# A small helical binder against a Fic protein

## The target and its binding site

The target is a Fic protein (filamentation induced by cAMP) from Pseudomonadota, and the chain shown may be only one domain of it. Many members of this family attach AMP to other proteins.

Target sequence: MLYMLDAVEKTAAEGITTIQDINSLLLDYKHCIRAKHKFYSQDLINNLFSYPYTKIEFVQHDLKVSRLTATRYLDVLAEDGLLVKRKFGRSNHYINEPLFRILTGEPPPTGE

The site is mostly helical and mostly greasy. I16, I19, I22 and L26 line one stretch, F49 sits on another, and L99 and L103 come from a third, near the end of the chain. Polar and charged groups surround them: E14, K30, Q42 and, in a loop, E106.

The binder is a 73-residue minibinder that meets this surface with helices 1 and 3.

Starting design: DPNARTIYRALSMRMDIIGARSGLEPLAERLRRRVRRHFEDYMRNGSGDPAAFDRLLRAFAATDAELLLAARQ

Computed backbone of the complex, before any changes:
């Protein structure tokens, strides 16, 4: 009985914390990027939060920029510490690590 | 409201992950539809209202907790 009530209470608290953490992370990313970079846009934020990772091709498509420009944006954000660049298979992924942890409960893979 | 949309998408992905890991895909699908209805209602009727946004986030949290509880049973 006590374990069941405690588990329910902890799970409900986890649900509230998870949603608040996503909201806080979103606002932090908006603040950090807007403060440092003229290339800030809502489309960029949407891209960075659509999946727990992004790629040069995703940014090209979503922002309608060249491959060179998309690469520059993502590399700058990685230098800022907002993304972690990792290679999986043939391609580089730029990981939103805090978002990955929220969605999966685990740190992202280290890559190859 | 782009914040609500971003949070909705993140929760939807999380529910897919939990459902797949726990073998609860039908439940996860039903709960995602509930989350979508809350989000769409907020965008239609509540966008720009802080009280409506708070109610949306509470509905999201309740739905996440429901799936998580089922996954832990």
């Amino acid at each position: 009985m006590l374990y069941m009530l405690d588990a329910v209470e902890k799970t409900a608290a986890e649900g509230i914390t998870t949603i608040q953490d996503i909201n806080s992370l979103l606002l932090d990313y908006k603040h950090c990027i807007r403060a440092k970079h003229k290339f800030y846009s809502q489309d960029l934020i949407n891209n960075l939060f659509s999946y727990p990772y992004t790629k040069i091709e995703f940014v090209q498509h979503d922002l309608k920029v060249s491959r060179l420009t998309a690469t520059r944006y993502l590399d700058v954000l990685a230098e800022d510490g907002l993304l972690v660049k990792r290679k999986f298979g043939r391609s580089n992924h730029y990981i939103n690590e805090p978002l990955f942890r929220i969605l999966t409960g685990e740190p992202p893979p280290t890559g190859e | 409201d782009p914040n609500a949309r971003t949070i909705y998408r993140a929760l939807s992905m999380r529910m897919d992950i939990i459902g797949a890991r726990s073998g609860l895909e039908p439940l996860a699908e039903r709960l995602r539809r509930r989350v979508r209805r809350h989000f769409e209602d907020y965008m239609r009727n509540g966008s720009g209202d802080p009280a409506a946004f708070d109610r949306l986030l509470r509905a999201f949290a309740a739905t996440d907790a429901e799936l998580l509880l089922a996954a832990r049973q």

In the starting model, helix 1 supplies most of the contacts. I7 and A10 lie against I22, L11 against I19, and I17 against L103, while N3 hydrogen-bonds to K30. R14 and R21 reach the backbone of I102 and T104. On helix 3, L57 and F60 cover I19, A61 meets I16, and R72 forms a salt bridge with E14.

The structures and the binding outcomes here are all computed from predicted interfaces; nothing has been measured.

## Helix 3 over I19, and the outer contacts of helix 1

The first mutant changes L to H at position 57, on helix 3. Its predicted binding is far weaker than that of the working design, which stays as it is. L57 rests on the target's I19; with H57 the model no longer places the complex reliably, so the new contacts can't be read. A likely reason is that histidine, more polar than leucine, is a poor partner for an isoleucine.

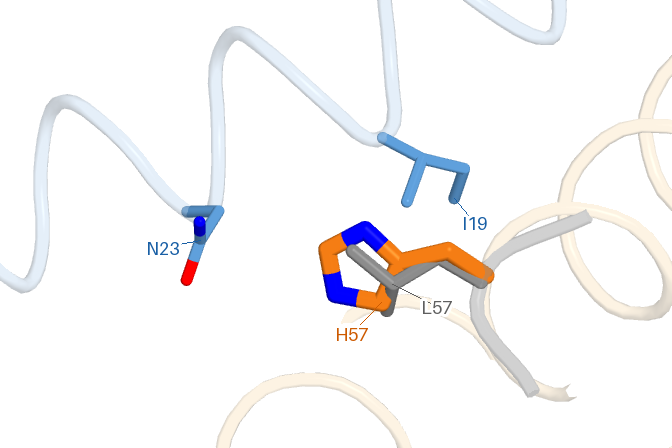
L57H in close-up, with the old side chain gray, the new one orange, and the target's I19 and N23 blue. The close-ups each come from a single predicted structure, whose polar contacts are dashed; some don't hold up in repeat predictions, and the text doesn't count them.

The next mutant pairs T to I at position 6, on helix 1, with L to R at position 69, on helix 3. Set against the working design, it has a large predicted advantage in binding, and both mutations are carried forward. I6 touches the same target residues as T6 did, L26 and F49, but offers them a greasier side chain, which may help. R69 gives up L69's packing on V8 and T11 and finds no steady partner, and nearby L68 loses T11. The contacts don't account for so large a gain, and the two mutations aren't separated.

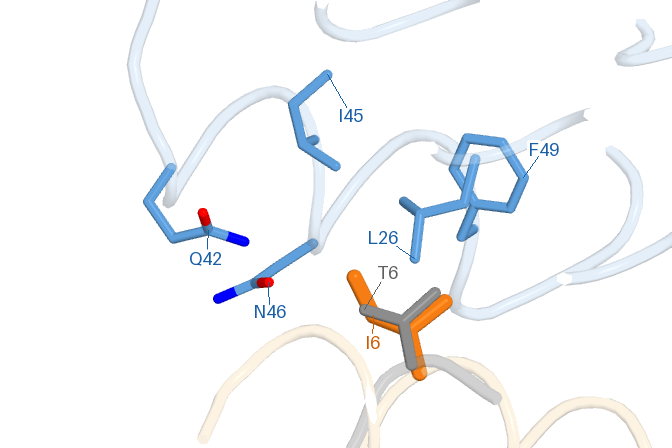
T6I in close-up, with the target's L26, Q42, I45, N46 and F49.

At the far end of the helix 1 interface, R becomes V at position 21. Per the model, this probably impairs recognition of the target severely, and the mutation is dropped. In the working design, R21 hydrogen-bonds to the backbone of T104, packs on that residue and forms a salt bridge with E106. V21 keeps no steady contact. Valine has neither the charge nor the hydrogen-bonding groups to replace these links, which probably explains the loss.

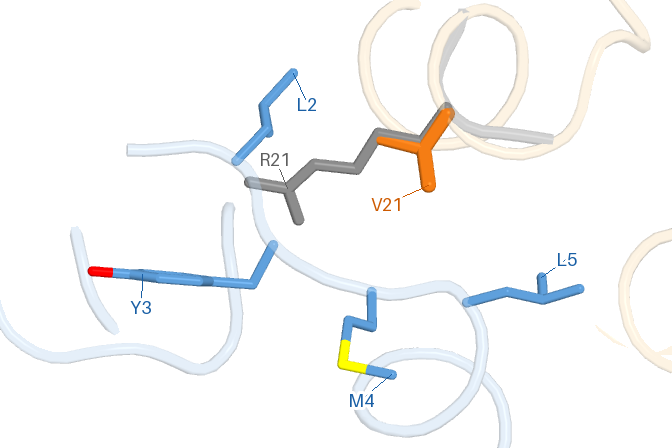
R21V in close-up, the old binder laid onto the new pose, with the target's L2, Y3, M4 and L5.

## The middle of helix 1, between I22 and L103

The next mutant takes A to W at position 10, in the middle of helix 1. Its binding is predicted to be far weaker than the working design's, so A10 stays. That alanine is a small contact on I22. The tryptophan model has no trustworthy placement, and the likeliest problem is bulk: the new side chain is much larger than the one this closely packed spot holds.

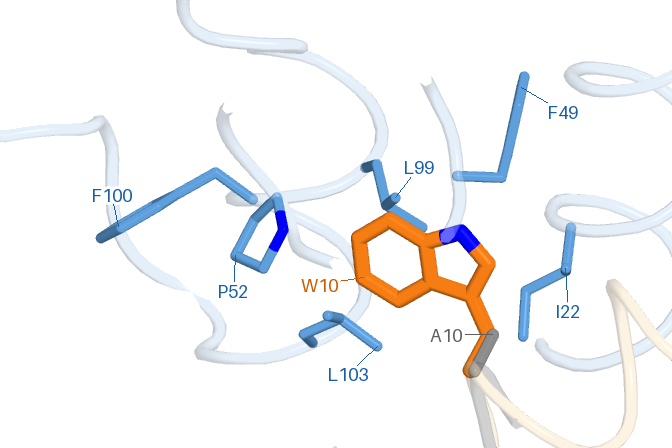
A10W in close-up, the variant laid onto the earlier design's pose, with the target's I22, F49, P52, L99, F100 and L103.

Position 10 changes again, this time A to V, together with R to L at position 14, one helical turn along. Between this mutant and the working design, the predicted advantage in binding lies with the working design, which is kept. V10 holds on to I22 and adds L99. L14 still packs on L103 but loses T18 and the hydrogen bond to the backbone of I102. That lost polar link may outweigh the added packing, though the pair alone can't show which mutation is responsible.

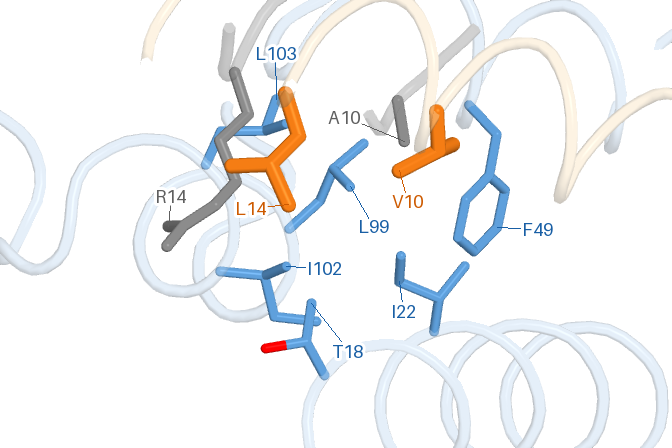
R14L and A10V in close-up, with the target's T18, I22, F49, L99, I102 and L103.

The next mutant combines P to V at position 2, at the start of helix 1, with A to P at position 61, within helix 3. Per the model, the pair probably impairs recognition badly, and neither mutation is kept. P2 packs on Q42, and A61 on I16 and I19; the mutant gives no dependable pose to compare. Proline tends to disrupt a helix when placed inside one, so P61 is the natural suspect, but the pair doesn't prove it.

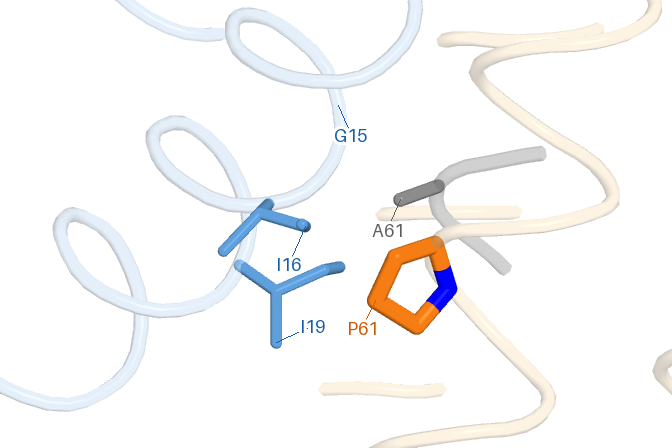
A61P in close-up, with the target's G15, I16 and I19.

Two leucines that share I19 change next: L to V at position 11, on helix 1, and L to D at position 57, on helix 3. This mutant's predicted binding is far weaker than the working design's, and both leucines stay. No reliable pose emerges. A negative charge at position 57 should sit badly against I19, in keeping with the result for histidine there. What V11 contributes remains unknown.

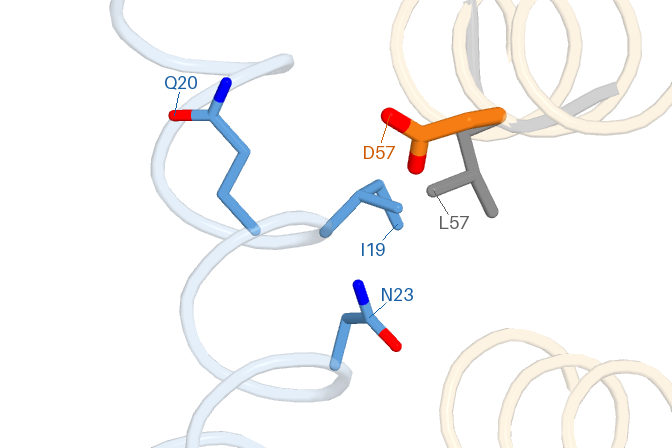
L57D in close-up, the variant laid onto the earlier design's pose, with the target's I19, Q20 and N23.

## Arginine 14 and its neighbours

Now R becomes D at position 14, on helix 1, and D becomes Y at position 64, on helix 3. In predicted binding, the advantage is heavily with the working design, which is unchanged. R14 packs on T18 and L103 and hydrogen-bonds to the backbone of I102, whereas D64 only grazes G15 and T18. The mutant's pose is too uncertain to read. Aspartate is shorter than arginine and opposite in charge, so it is unlikely to replace R14's contacts; the share due to Y64 can't be told.

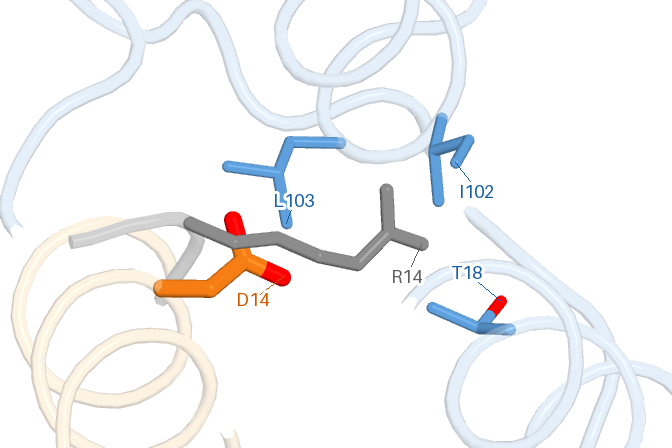
R14D in close-up, with the target's T18, I102 and L103.

Position 14 then goes from R to Y, alongside I to L at position 17, the next turn of helix 1. Per the model, recognition of the target is probably much impaired, and both mutations are set aside. I17 packs on L103, next to R14's own contacts, but the mutant has no confident placement. Tyrosine lacks arginine's positive charge and is a rigid aromatic, which may suit this spot poorly. L17 is a milder change, though its effect isn't isolated.

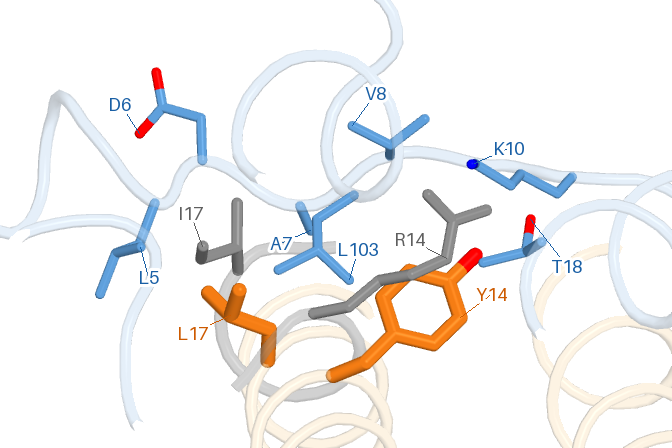
R14Y and I17L in close-up, with the target's L5, D6, A7, V8, K10, T18 and L103.

Position 64 on helix 3 returns with D to E, a side chain one carbon longer with the same charge. Its binding is predicted to be weaker than the working design's, so D64 stays. E64 makes firmer contact with T18 than D64 did, while R21, on the other helix, loses its packing on T104. The contacts at position 64 itself don't explain the drop.

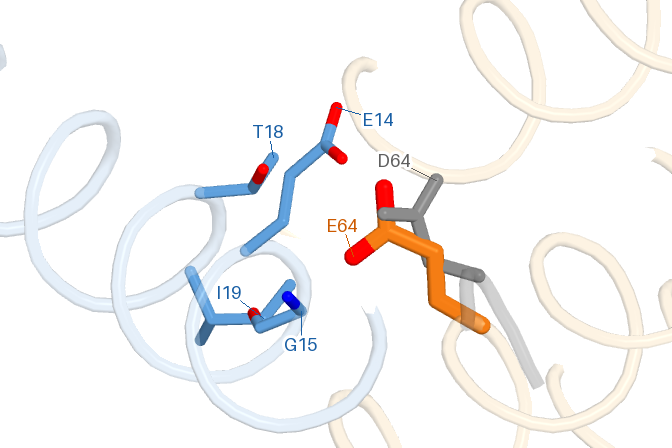
D64E in close-up, with the target's E14, G15, T18 and I19.

## The start of helix 1 and its far end

This mutant joins P to T at position 2 with R to K at position 21. Against the working design, predicted binding is about a tie, and the mutations aren't adopted. T2 still packs on Q42. K21 keeps the hydrogen bond to the backbone of T104 and the salt bridge with E106, losing only the packing on T104. Lysine shares arginine's positive charge, which probably explains why it serves here.

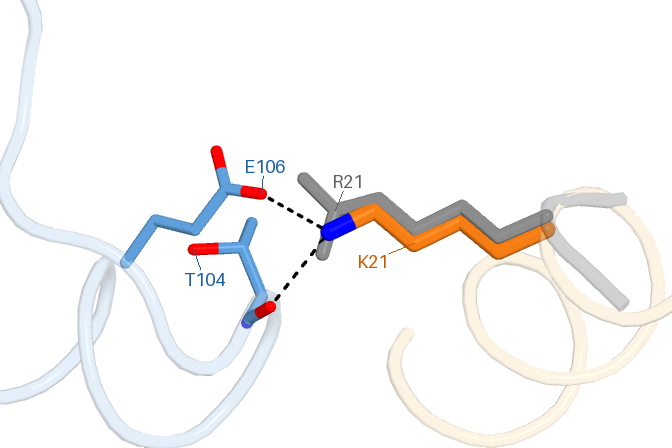
R21K in close-up, with the target's T104 and E106.

Next, P becomes S at position 2 and N becomes I at position 3. Per the model, this pair probably impairs recognition strongly, and the working design stands. S2 keeps the contact with Q42, and I3 keeps the one with L26, but N3's hydrogen bond to K30 is gone. R21 also loses its packing on T104. Isoleucine can't hydrogen-bond through its side chain, so the lost link to K30 is a plausible cause, although the mutations were made together.

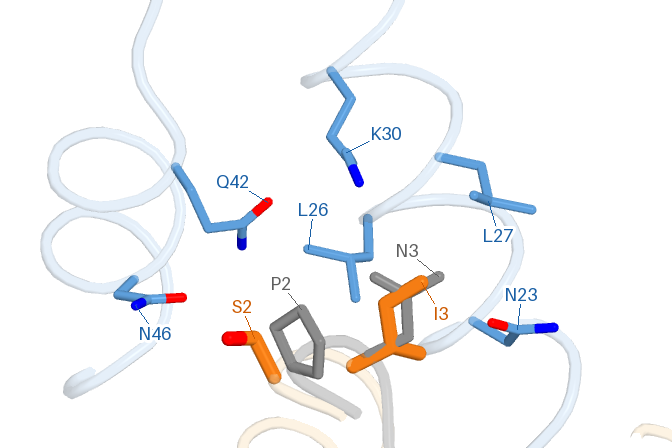
N3I and P2S in close-up, with the target's N23, L26, L27, K30, Q42 and N46.

## Back along the greasy face of helix 1

A single mutation now takes I to T at position 7. The mutant's predicted binding is far weaker than the working design's, and I7 is retained. I7 packs on I22, N23 and L26; T7 only brushes them and I19. Threonine is smaller and more polar, so it probably fills this greasy patch less well.

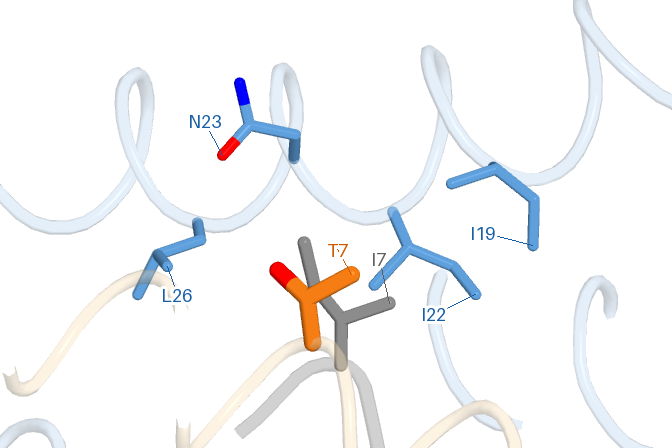
I7T in close-up, with the target's I19, I22, N23 and L26.

Position 10 comes back with A to V on its own. In predicted binding, the variant has a plain advantage over the working design, and V10 is carried forward. It keeps I22 and adds L99, while M13 gives up Y51. The modest extra greasy surface probably helps. Since V10 does well alone but poorly beside L14, the comparison puts the earlier pair's weakness on the loss of R14.

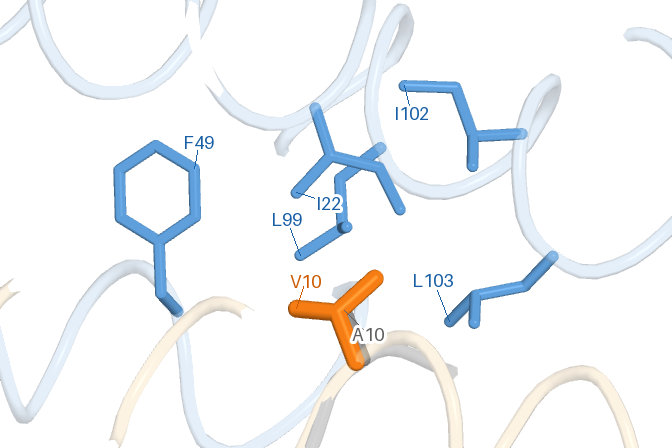
A10V in close-up, with the target's I22, F49, L99, I102 and L103.

With V10 in place, R becomes N at position 14. Per the model, this probably impairs recognition severely, and R14 remains. R14 packs on T18 and hydrogen-bonds to the backbone of I102; N14 touches L103 instead and has neither contact. R21 loses its packing on T104 as well. Asparagine is polar but shorter and uncharged, so polarity alone doesn't seem to be enough here.

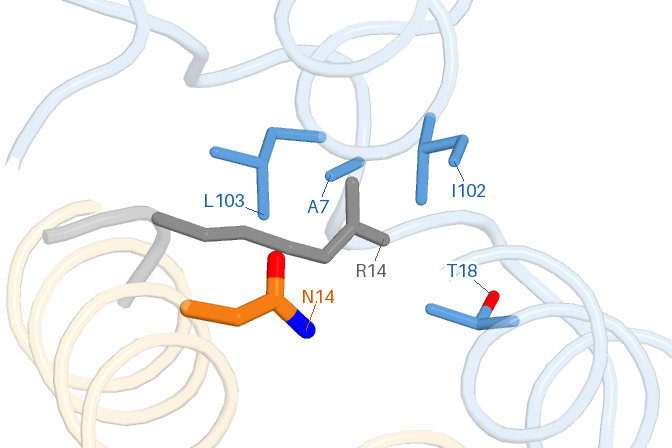
R14N in close-up, with the target's A7, T18, I102 and L103.

## Away from the contact surface

The last mutant changes E to R at position 25, on helix 2, and T to A at position 63, on helix 3. Its predicted binding is on par with the working design's, and the mutations aren't taken up. None of these side chains, old or new, has a steady contact with the target, which fits the small effect. A61 does lose its packing on I19, without a visible penalty.

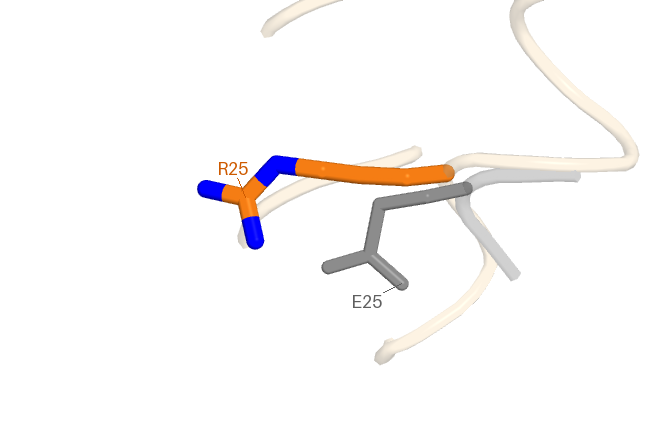
E25R in close-up, with no target residue near enough to be drawn.

## The complete design

The best design overall is therefore the starting one with T6I, L69R and A10V. Its predicted binding is far stronger than the start's, and its interface is modelled with confidence.

Final design: DPNARIIYRVLSMRMDIIGARSGLEPLAERLRRRVRRHFEDYMRNGSGDPAAFDRLLRAFAATDAELLRAARQ

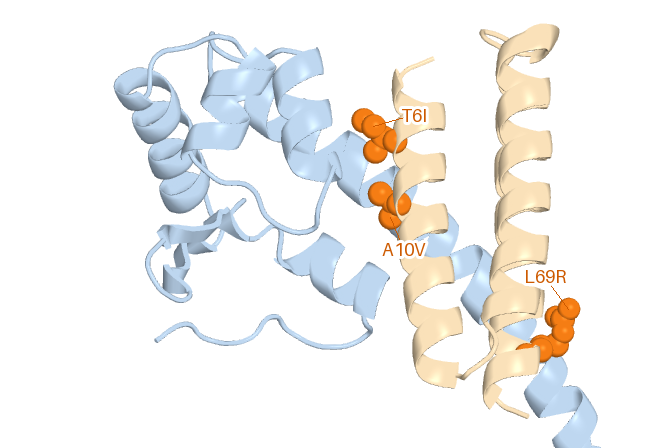
The whole final complex, target pale blue and binder pale orange, with the side chains that differ from the start as orange spheres.

## What this target wants from a binder

The predictions favor a greasy ridge on helix 1, backed by helix 3 and held by polar contacts around it. Position 7 needs a full-sized greasy side chain against I22 and N23, and position 57 needs leucine, or something similarly greasy, over I19. Position 10 wants a modest one: valine improves on alanine, while tryptophan fails. Isoleucine at position 6 suits L26 and F49, but its gain came together with R69, so the credit stays shared.

Position 14 calls for arginine. Leucine, asparagine, aspartate and tyrosine all do worse there, the last two in pairs that blur the cause. Position 21 wants a long, positively charged side chain near T104 and E106: lysine holds up, valine does not. Asparagine at position 3 looks worth keeping for K30, though its replacement was tested only alongside S2. Position 2 seems tolerant of threonine.

What to avoid, on these predictions, is polarity or charge against I19, excess bulk near I22, and the loss of either arginine's polar contacts. Proline inside helix 3 is a reasonable suspicion rather than a tested rule, and V11 and L17 remain unresolved. At position 64, aspartate is favored over glutamate for reasons the contacts don't reveal.